# Nanobody recognition of sporulation protein YabP

The target is sporulation protein YabP from Bacillota, or possibly one domain of it.

Target sequence: MQEILHSLTIEQQKSITVTGIESVASFSESQIALSLAGSNVKLYVTGSGLKITGFSKTSGTFTATGSVSGVRYGGKSLKAKLFK

Starting nanobody, numbered sequentially along the chain: QVQLVESGGGVVQPGRSLRLSCAASGSTSRIVLMGWYRQAPGKQRELVASILIAADLINYADSVKGRFTISRDNSKNTMYLQMNSLKPEDTAVYYCYARVPESDNPLRPGAIDYWGQGTQVTVSS

All structures and mutational effects described here come from computation, and none is measured by experiment.

## 1. V32A

Val32, in the binder's CDR1, rests against Thr53 and Gly54 on a target strand. In the predictions, V32A appears highly detrimental to binding, and the starting design remains the parent.

Alanine only grazes these residues, and several contacts elsewhere shift. Glycine has no side chain, so valine's methyl groups probably cover a stretch of target backbone that alanine cannot reach.

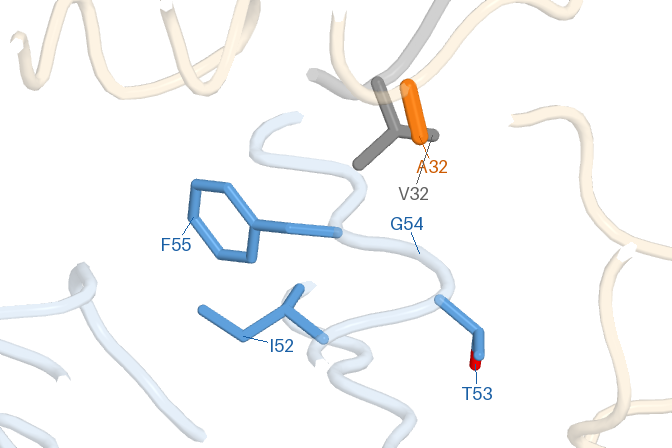
V32A beside target Thr53 and Gly54, with the old side chain in gray, the new one in orange and target residues in blue. The close-ups each come from a single predicted structure, whose polar contacts are dashed; only those that persist from model to model count as bonds in the text.

## 2. A55F + D113V

The binder's Ala55 (CDR2) touches target Phe55, while its Asp113 (CDR3) forms a salt bridge with target Lys51. Following A55F + D113V, predicted binding is greatly reduced.

No reliable complex emerges. A phenyl ring may crowd the target surface, and valine cannot pair with a charged lysine, but the two effects cannot be separated.

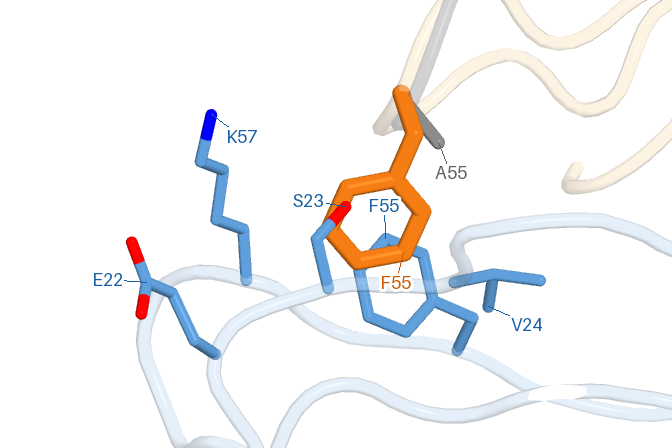
A55F, laid onto the parent's pose, near target Ser23, Val24 and Phe55.

## 3. L52I

Leu52, in the binder's CDR2, sits in a hydrophobic patch formed by target Val24, Phe27, Ile52 and Phe55. Introducing L52I sharply lowers the predicted affinity.

Isoleucine loses touch with target Phe55, and binder Leu33 parts from target Phe27. The two isomers are equal in size, so shape is the likely cause: isoleucine branches next to the backbone and spreads its bulk differently.

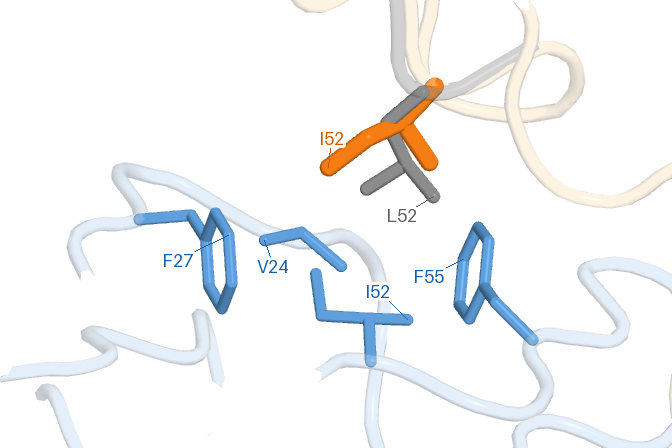
L52I among target Val24, Phe27, Ile52 and Phe55.

## 4. R99L

The binder's Arg99 (CDR3) lies along target Lys51, despite their like charges, and hydrogen-bonds to the backbone of target Ile52. Carrying R99L, the candidate is expected to bind far worse than the parent.

Leucine still meets Lys51 but cannot form the hydrogen bond. That bond to the target strand seems to be worth more than any relief of charge repulsion.

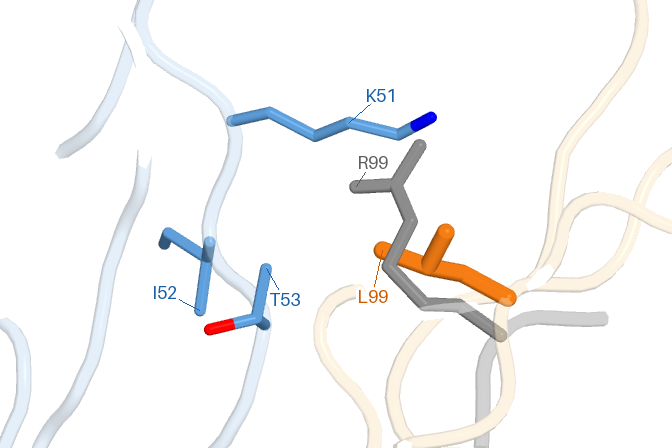
R99L beside target Lys51, Ile52 and Thr53.

## 5. A111S

Ala111, in the binder's CDR3, lies against target Thr53. A111S appears inconsequential for predicted binding, and the parent is retained.

Serine preserves the contact, probably because it is nearly as small as alanine. Elsewhere, binder Leu52 slips off target Phe55, binder Leu33 leaves target Ile52, and binder Leu107 loses a backbone hydrogen bond to target Thr17. A single lost contact is therefore an uncertain guide to the outcome.

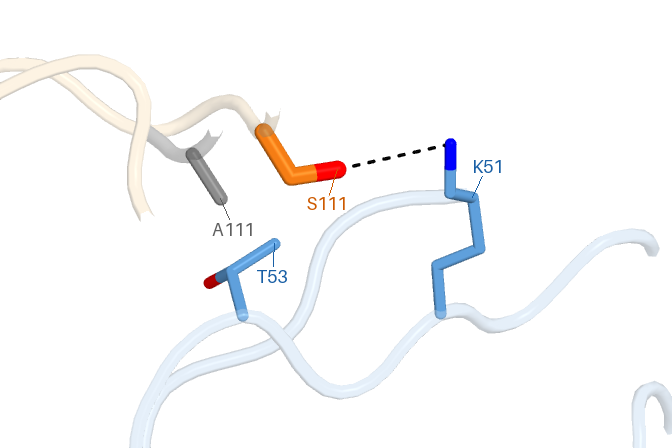
A111S near target Lys51 and Thr53.

## 6. R99W

This candidate places tryptophan at binder Arg99, the residue that flanks target Lys51 and bonds to the Ile52 backbone. Following R99W, computed binding is much weaker.

The binder has no dependable placement on the target. Tryptophan can donate a hydrogen bond, but its rigid ring probably cannot deliver one where the long, flexible arginine does.

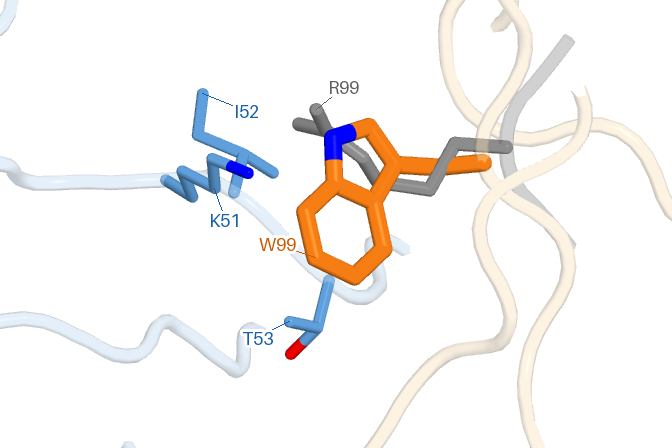
R99W with target Lys51, Ile52 and Thr53.

## 7. L52T

Threonine replaces binder Leu52, which contacts target Val24, Phe27, Ile52 and Phe55. Introducing L52T lowers the expected affinity by a wide margin.

No trustworthy complex is obtained. Threonine shares isoleucine's early branching, and it is also smaller and more polar. Both results suggest that this patch needs leucine's particular hydrophobic shape.

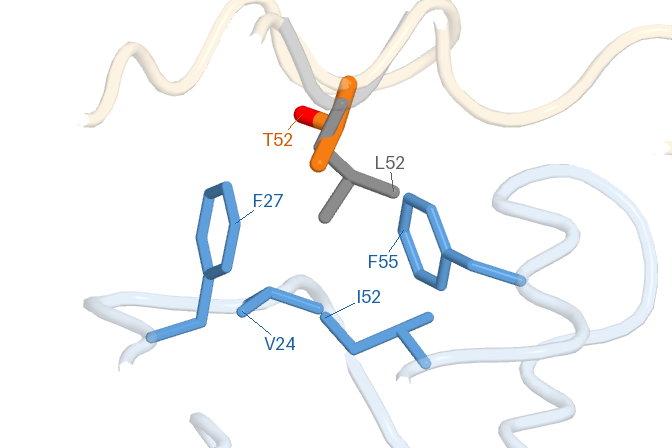
L52T, laid onto the parent's pose, among target Val24, Phe27, Ile52 and Phe55.

## 8. P106T + D113Y

In the binder's CDR3, Pro106 brushes target Thr61 and Thr63, and Asp113 pairs with target Lys51. Carrying P106T + D113Y, the candidate is predicted to bind far worse than the parent.

Its position on the target is uncertain. Removing proline may loosen the loop, and tyrosine gives up the salt bridge. Both unfavorable double mutants remove Asp113, which casts suspicion on that change without isolating it.

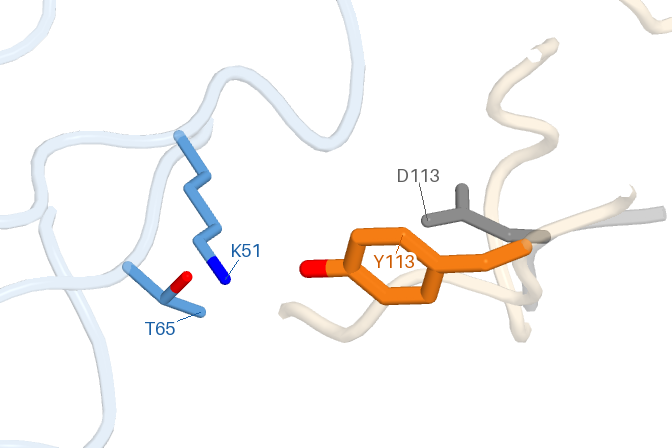
D113Y near target Lys51 and Thr65.

## 9. I58T

The binder's Ile58 (CDR2) makes only marginal contact with target Phe27. I58T appears beneficial to predicted binding, and this candidate becomes the parent.

Threonine stays just as peripheral, and binder Leu33 loses its contact with target Ile52. The contacts do not explain the gain.

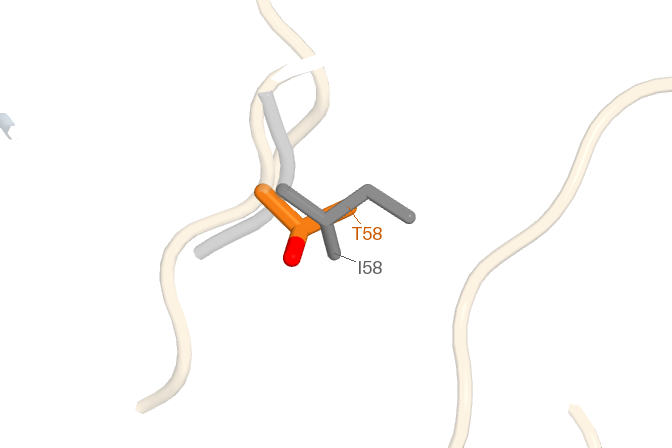
I58T, with no target residue close enough to be drawn.

## 10. A111M

Methionine replaces binder Ala111, the small residue against target Thr53. Following A111M, modelled binding falls steeply.

No convincing binding arrangement is found. Since serine is tolerated here, the likely problem is size, with too little room for a long side chain between CDR3 and the target strand.

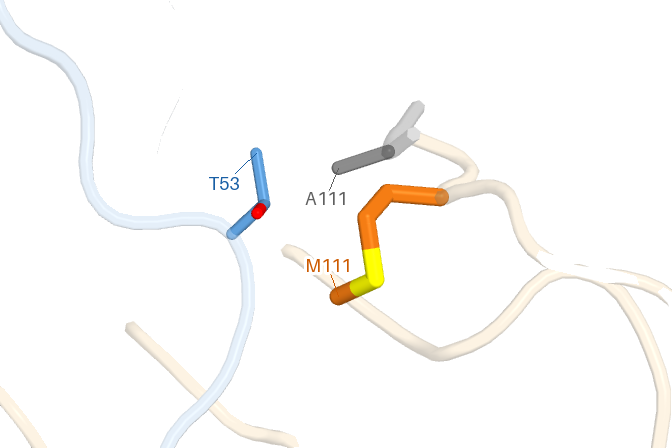
A111M beside target Thr53.

## 11. L33N

In the current parent, Leu33 of the binder's CDR1 leans on target Phe27. Introducing L33N raises the predicted affinity, and the mutation is carried forward with I58T.

Asparagine only skims target Phe27 and Ile52, and binder Leu57 loses contact with target Ala25. No new interaction accounts for the improvement, but close hydrophobic contact from position 33 seems dispensable.

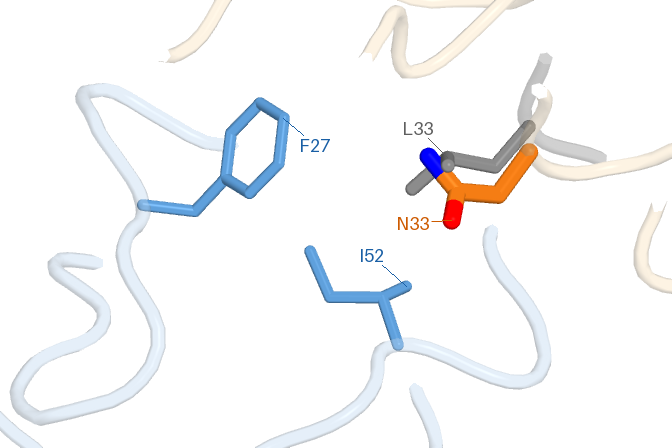
L33N near target Phe27 and Ile52.

## 12. P101V + A111R

Both binder residues lie in CDR3 by target Thr53, Pro101 at its fringe and Ala111 directly against it. Carrying P101V + A111R, the candidate is computed to bind much worse than the parent.

The complex cannot be modelled with confidence. Arginine would bring bulk to a site that seems cramped, along with positive charge near target Lys51. Losing the proline could also contribute.

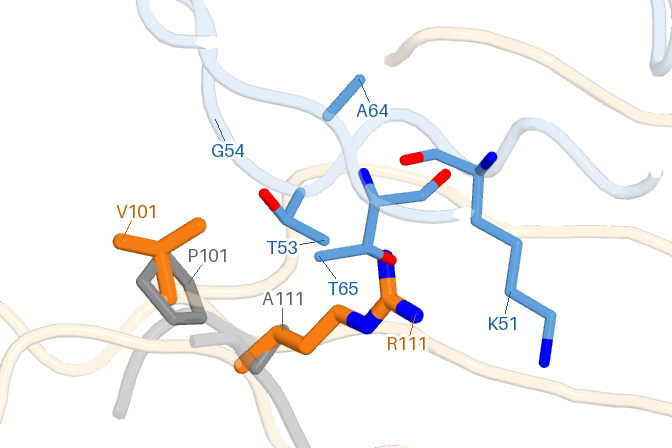
P101V + A111R, laid onto the parent's pose, near target Lys51, Thr53 and Gly54.

## 13. P101N

Here binder Pro101, with its glancing contact to target Thr53, is mutated alone. P101N appears strongly detrimental to predicted binding.

Asparagine touches Thr53 just as lightly. Farther along the loop, however, binder Pro109 loses its backbone hydrogen bond to Thr53 and its contact with target Thr63, while binder Leu52 separates from target Phe55. Pro101 probably acts through conformation, its ring holding CDR3 in a shape that fits the target.

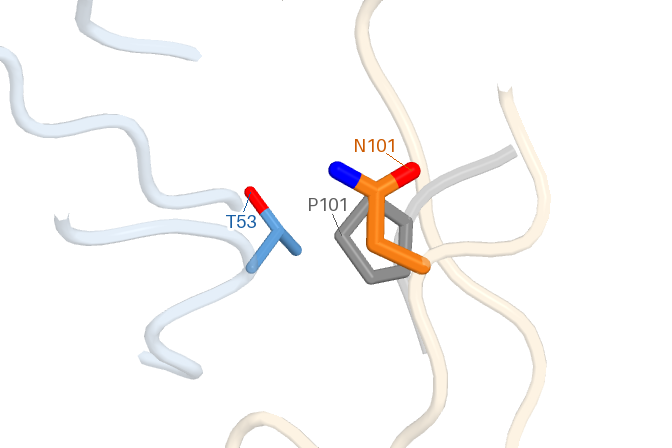
P101N beside target Thr53.

## 14. N33M

The binder's Asn33 lies at the edge of contact with target Phe27 and Ile52. Following N33M, predicted binding is essentially unaltered, and the parent keeps asparagine.

Methionine settles against both residues without an evident benefit. As with leucine, more hydrophobic contact at this position need not mean better predicted binding.

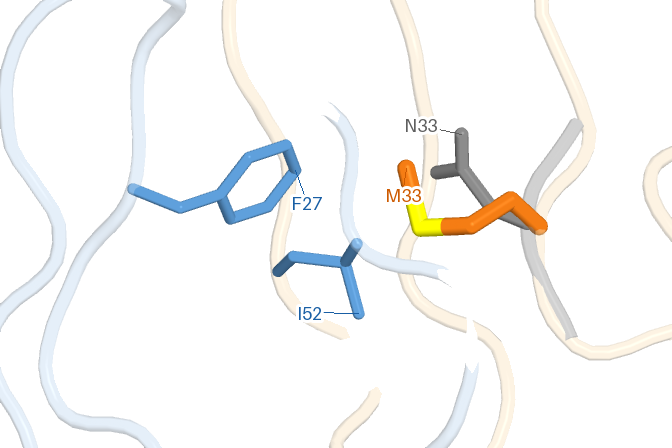
N33M with target Phe27 and Ile52.

## 15. N33V + A55L

Binder Asn33 skims target Phe27 and Ile52, and binder Ala55 touches target Phe55. Introducing N33V + A55L raises the computed affinity, making this candidate the parent.

Val33 contacts target Ile52, while Leu55 keeps the contact with target Phe55 and extends to target Val24. Fuller coverage of the hydrophobic patch is a plausible reason, although neither mutation can be credited alone.

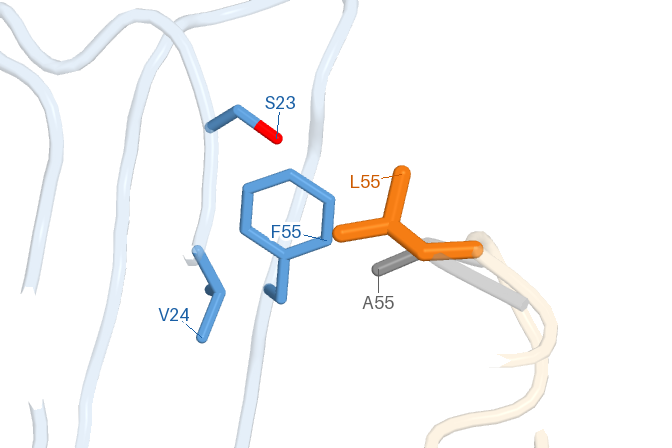
A55L near target Ser23, Val24 and Phe55.

## 16. V32I + L55A

Binder Val32 rests on target Thr53 and Gly54, and binder Leu55 spans target Val24 and Phe55. Carrying V32I + L55A, the candidate is expected to bind worse than the parent, which is retained.

Ile32 keeps valine's contacts, but Ala55 no longer reaches target Val24. Binder Val33 also leaves target Ile52, while binder Leu57 regains target Ala25. The result fits a useful role for Leu55, though the extra bulk at position 32 could also be responsible.

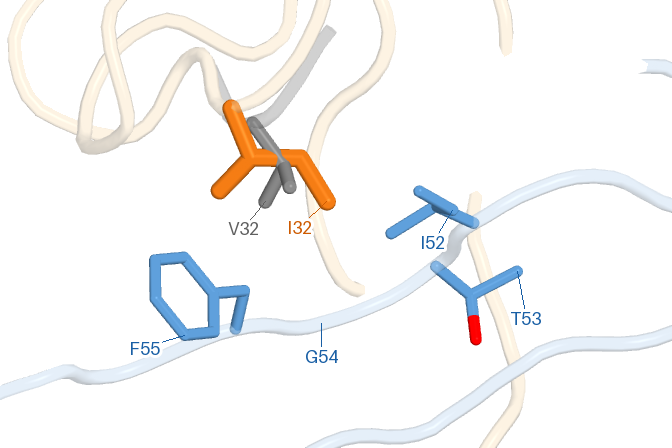
V32I beside target Ile52, Thr53, Gly54 and Phe55.

## What the predictions favor against YabP

The best design is candidate 15, which differs from the start by L33V + A55L + I58T. It is predicted to bind far better than the starting nanobody, and its interface is modelled with confidence.

Final sequence: QVQLVESGGGVVQPGRSLRLSCAASGSTSRIVVMGWYRQAPGKQRELVASILIALDLTNYADSVKGRFTISRDNSKNTMYLQMNSLKPEDTAVYYCYARVPESDNPLRPGAIDYWGQGTQVTVSS

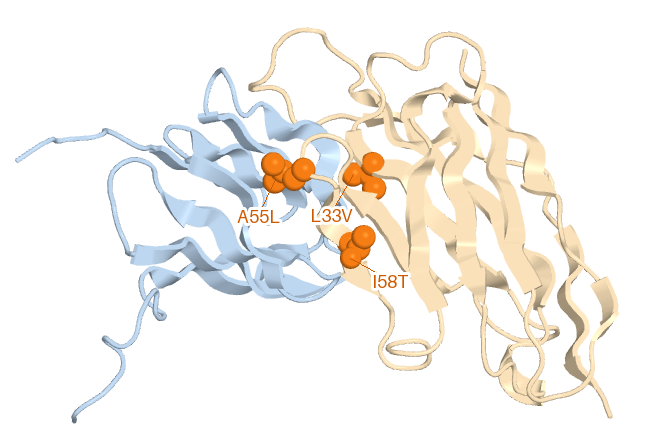
The final complex, with the target in pale blue, the binder in pale orange and side chains that differ from the start as orange spheres.

The predictions favor well-fitted aliphatic side chains over the target's strand residues Val24, Phe27, Ile52 and Phe55. Binder Leu52 reaches across this patch, with Ala54, Leu55 and Leu57 around it. Leucine at binder position 55 is supported only in combination with other changes. Position 33 is permissive, accepting polar and nonpolar residues, and peripheral position 58 prefers threonine to isoleucine for no evident reason.

Along the target strand from Lys51 to Gly54, the favored binder residues are valine at 32, arginine at 99 for its hydrogen bond to the target backbone, and a small alanine or serine at 111. Pro101 seems to support the CDR3 shape that lets binder Leu107 and Pro109 form backbone hydrogen bonds to target Thr17 and Thr53. Keeping binder Asp113 is prudent, although it is never mutated alone and its salt bridge is not among the final contacts.

The binder changes to avoid, according to the predictions, are shrinking Val32, putting β-branched residues at 52, exchanging Arg99 for a hydrophobic residue, replacing Pro101 and adding bulk at 111.